# Reading a minibinder's interface through its mutations

Our target was methylamine utilization protein from Betaproteobacteria.

Target sequence: MAFRKHAFPQYLFSFLLLTCMLNPHAKAAEIEVQVNDVAGASVENAVVYLEPKDKTAPILKSQAAIAQKNKTFIPLVTVIQAGSSIIFPNKDSVRHHVYSFSPAKTFELKLYSGVPSTPVVFDKAGTVVLGCNIHDQMLAFVYVVDTPYFAKTDASGKVKIGDVPNGDYLLKVWHYALRKENVTVDKPVSTKDADTIKMVIDTKASI

Starting binder sequence: SDEGLSPEEKRRKAFLKEIDEQHKEAKEIAKKNPKNKKVKEAFENYEENFKKLREKVKKGENDVLGAHLLDDFYALVKKLQ

Every structure and outcome here was predicted by a structural model, and none was confirmed by measurement.

## 1. F15→L, E18→W and L69→E

We began with F15→L and E18→W in the binder's first helix and L69→E in its third. This candidate came out far behind the starting design in the prediction. Originally, F15 lay against target I207, E18 formed salt bridges with target R179 and K180, and L69 only grazed target Y99. The mutant could not be placed reliably, and we could not single out a cause.

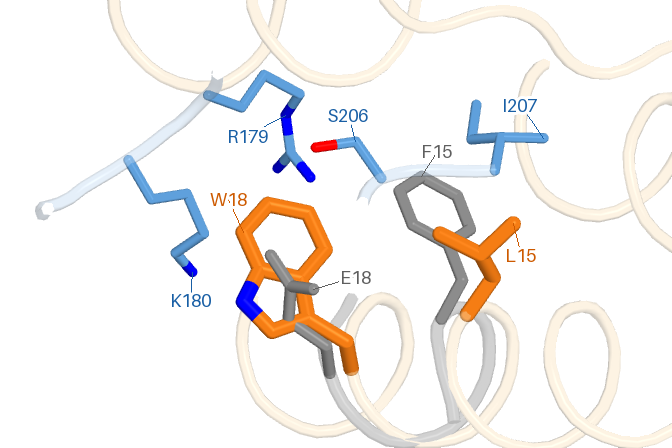
E18→W and F15→L, overlaid on the earlier pose near target R179, K180 and I207, with old side chains gray, new ones orange and target residues blue. Dashes in these pictures mark polar contacts in a single prediction; the discussion ignores those that don't recur across predictions.

## 2. D71→E

Next came D71→E in helix 3, which fell far behind. Aspartate had made a salt bridge with target R179. Glutamate kept the charge, yet no dependable complex emerged. Perhaps its extra methylene fitted poorly, but the contacts did not explain so large a drop.

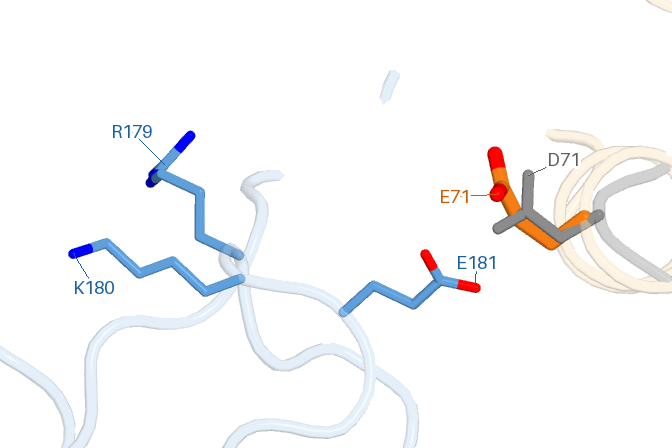
D71→E beside target R179, K180 and E181.

## 3. E61→Q, A67→M and H68→L

This candidate combined E61→Q in a loop with A67→M and H68→L in helix 3, and the prediction put it far behind. E61 had no consistent partner, while A67 touched target R179. H68 had nestled against target V129, F141 and R179 and hydrogen-bonded to the backbone of target Y176. Leucine's side chain could not supply that bond, one possible reason the binder's placement became uncertain.

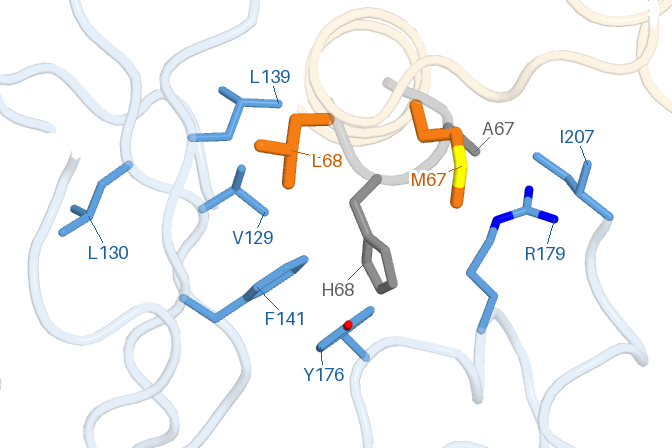
H68→L and A67→M, overlaid on the earlier pose near target V129, F141, Y176 and R179.

## 4. F15→N

What about F15→N alone, in helix 1? It finished far behind. A small polar amide replaced the ring that had covered target I207, and the model found no convincing arrangement. The starting interface probably leaned on that hydrophobic contact.

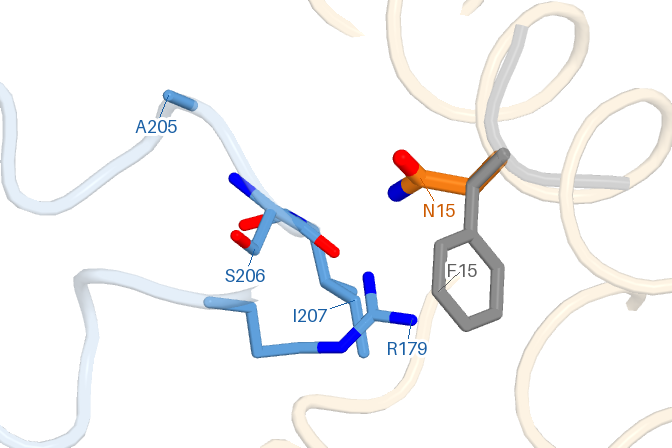
F15→N, overlaid on the earlier pose near target R179 and I207.

## 5. L65→K

In helix 3, L65→K trailed by a wide margin. Leucine had rested on target L139 and F141, whereas the lysine mutant had no reliable position. Bringing a charge onto that nonpolar patch was plausibly costly.

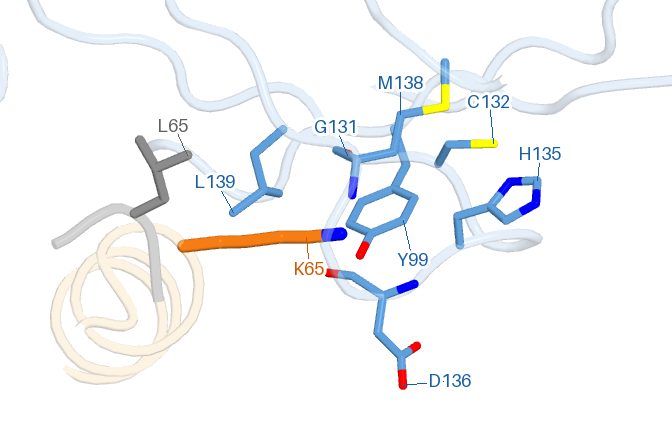
L65→K, overlaid on the earlier pose near target Y99, D136 and L139.

## 6. F15→W

Back in helix 1, F15→W came out far behind. Tryptophan remained aromatic, but the contact with target I207 gave way to an uncertain complex. Aromatic character was apparently not enough, and the larger ring may have been hard to accommodate.

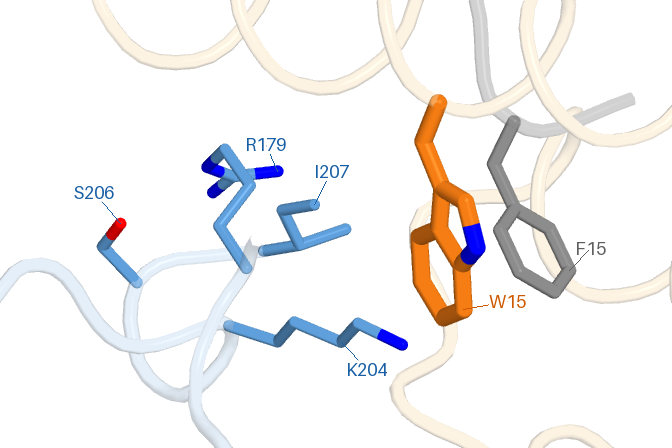
F15→W beside target R179, K204 and I207.

## 7. K52→R, N62→R and L69→A

Here we had K52→R in helix 2, N62→R in the following loop and L69→A in helix 3. Together they landed far behind. K52 had paired with target D136, N62 had touched target I207, and L69 had brushed target Y99. With no trustworthy structure for the mutant, their separate effects stayed unknown.

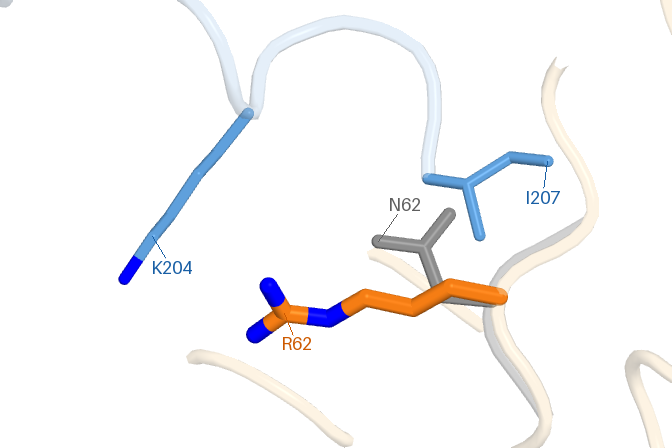
N62→R, overlaid on the earlier pose near target K204 and I207.

## 8. F15→H

The helix 1 mutation F15→H left the design far behind, without a credible docking arrangement. Histidine offered a flat ring, but a smaller and more polar one, which presumably suited target I207 less well than phenylalanine.

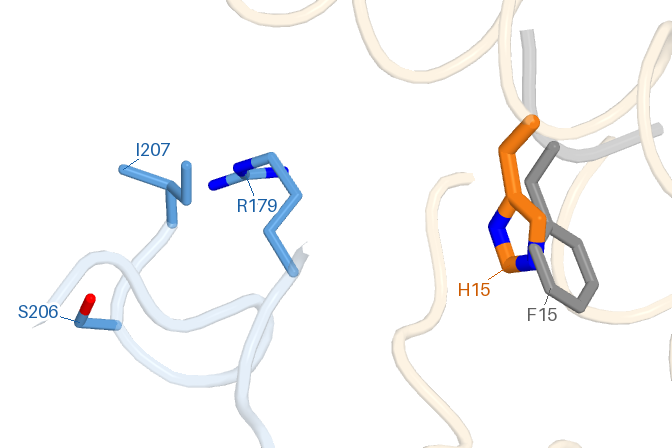
F15→H beside target R179, S206 and I207.

## 9. E18→G

One turn along, E18→G also came out far behind. Glycine removed the carboxylate that had paired with target R179 and K180, and it may have loosened the helix too. Either could explain why the binder no longer settled clearly on the target. The starting sequence remained the best design so far.

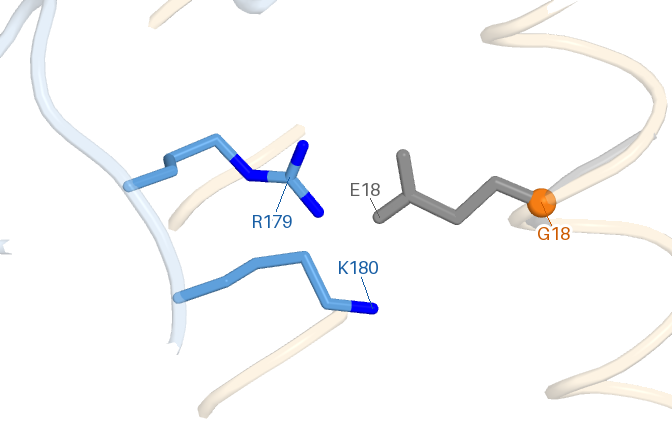
E18→G, overlaid on the earlier pose near target R179 and K180.

## 10. F73→Q

In helix 3, F73→Q came out ahead in the prediction. Phenylalanine had leaned on target F101; glutamine instead hydrogen-bonded to the backbone of target D136.

Other contacts shifted as well. Binder N45 met target D136, binder N49 hydrogen-bonded to target Q137, and binder R11 moved from target K204 to A205. Binder K52 lost its salt bridge to target D136, and binder L65 left target L139. The amide seemingly favored a new seating against this polar loop. F73→Q was carried forward.

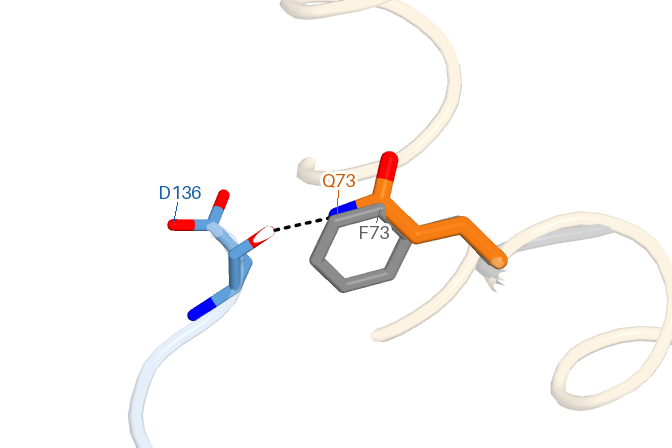
F73→Q beside target D136, with the old binder overlaid on the new pose.

## 11. A75→K

On that background, A75→K in helix 3 moved ahead of the best design so far. Both residues touched target F101, but lysine's long hydrocarbon stem may have covered the ring better. The gain came although binder D71 lost its salt bridge to target R179 and binder N62 lost a hydrogen bond to the backbone of target T203. We now carried both F73→Q and A75→K.

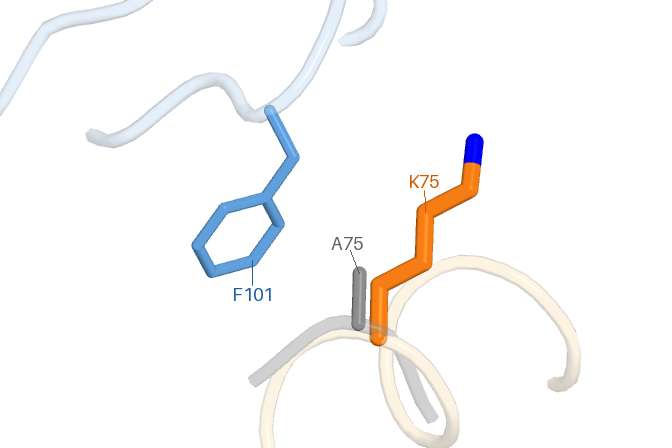
A75→K beside target F101.

## 12. F15→A, V64→I and L69→V

This candidate joined F15→A in helix 1 with V64→I and L69→V in helix 3, and it fell behind. Binder position 15 kept target I207 and position 64 kept target Y176 and A177, but both lost touch with target R179. Position 69 switched from target Q137 to L139.

Target R179 also traded its salt bridge with binder E18 for one with D71. Poorer packing around that arginine was a possible cause, though no mutation was isolated.

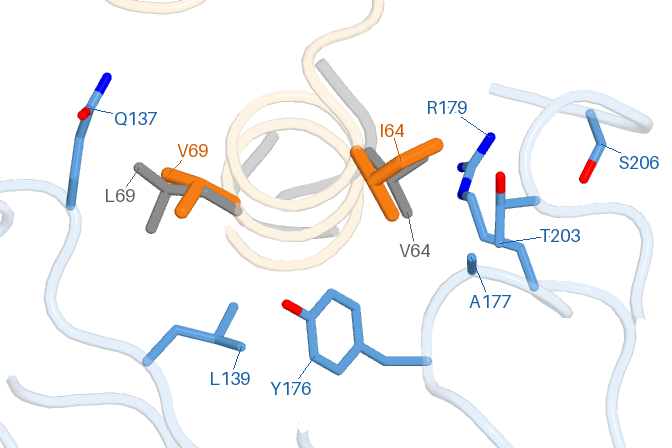
V64→I and L69→V near target Q137, L139, Y176, A177 and R179.

## 13. N62→S, L69→Y and L76→R

With N62→S in the loop and L69→Y and L76→R in helix 3, the binder came out behind. N62 had contacted target K204, while serine only skimmed target I207. Tyrosine kept target Q137 and added L139. Binder L76 had fitted against target Y99, F101 and N133, but arginine retained only F101. That lost packing may have outweighed the additions, including a salt bridge from binder K75 to target E181.

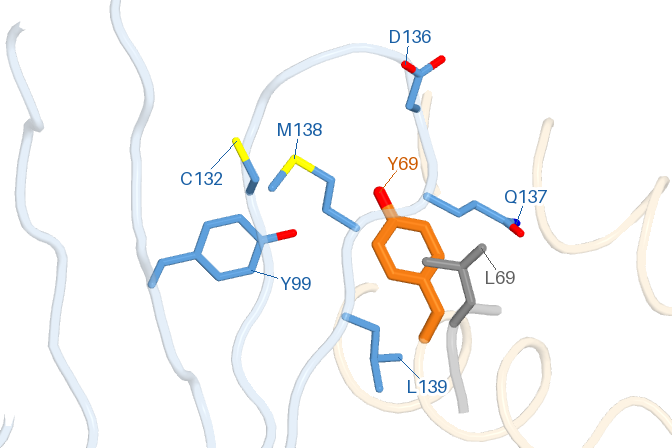
L69→Y near target Y99, Q137 and L139.

## 14. N62→D, L65→Y and L76→K

Then came N62→D in the loop with L65→Y and L76→K in helix 3. The prediction placed them far behind. Aspartate stayed against target K204. Binder L65 had touched the target's L76, F141 and Y176; tyrosine instead lay on target L139 and hydrogen-bonded to the backbone of Q137 and L139.

Binder K76 kept target F101 and paired with D136, but gave up Y99 and N133. The new polar bonds apparently did not repay the lost packing.

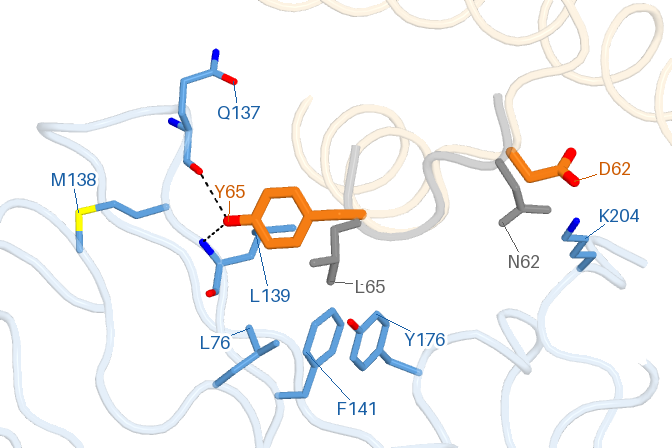
L65→Y and N62→D near target Q137, L139, F141, Y176 and K204.

## 15. L65→Q, D72→N and K79→T

This candidate made L65→Q, D72→N and K79→T, all in helix 3, and it came out ahead. Glutamine left target L76 and F141, but lay against L139 and Y176 and hydrogen-bonded to Y176. Position 72 still touched target Y99, while its hydrogen bond moved from Y99 to the backbone of target L130. Unlike aspartate, asparagine could donate to a backbone carbonyl, which may have helped.

Threonine preserved the contact with target F101. Elsewhere, binder N49 gained a hydrogen bond to target D136, and binder L76 lost target Y99. The credit belonged to the set, and all three mutations were kept.

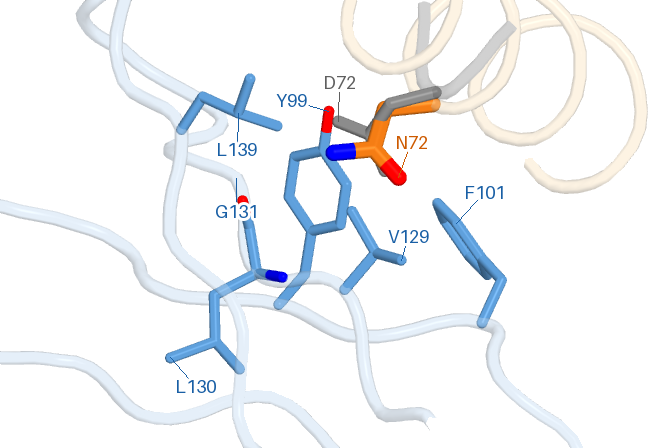
D72→N near target Y99, F101 and L130.

## What this target wanted from a binder

The best design overall carried L65→Q, D72→N, F73→Q, A75→K and K79→T. It finished far ahead of the start, with a confidently predicted interface.

Final binder sequence: SDEGLSPEEKRRKAFLKEIDEQHKEAKEIAKKNPKNKKVKEAFENYEENFKKLREKVKKGENDVQGAHLLDNQYKLVKTLQ

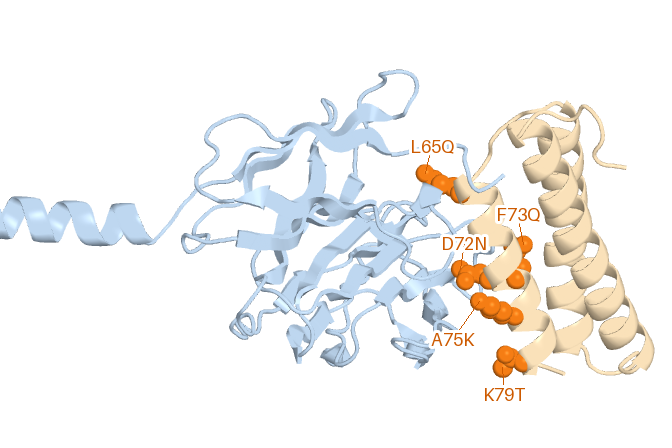
The final complex, with the target pale blue, the binder pale orange and side chains that differ from the start as orange spheres.

So what did the predictions favor? In binder helix 1, they favored phenylalanine at 15 against target I207 and R179, and an acid at 18 to pair with R179. Helix 3 carried much of the interface: compact V64 against target Y176 and A177, H68 against target L139, F141 and R179, and K75, L76 and T79 offering nonpolar surface to target F101. Neutral amides suited binder positions 65, 72 and 73, hydrogen-bonding to target Y176 and the backbones of L130 and D136 respectively, although only Q73 was tested alone.

The predictions disfavored asparagine, histidine or tryptophan at binder position 15, glycine at 18, lysine at 65 and glutamate at 71. Replacing binder H68 or L69, or putting a positive charge at 76, also came out behind, though only in combinations. Extra salt bridges were no guarantee of progress: the favored design combined nonpolar packing with uncharged hydrogen bonds to the target's backbone.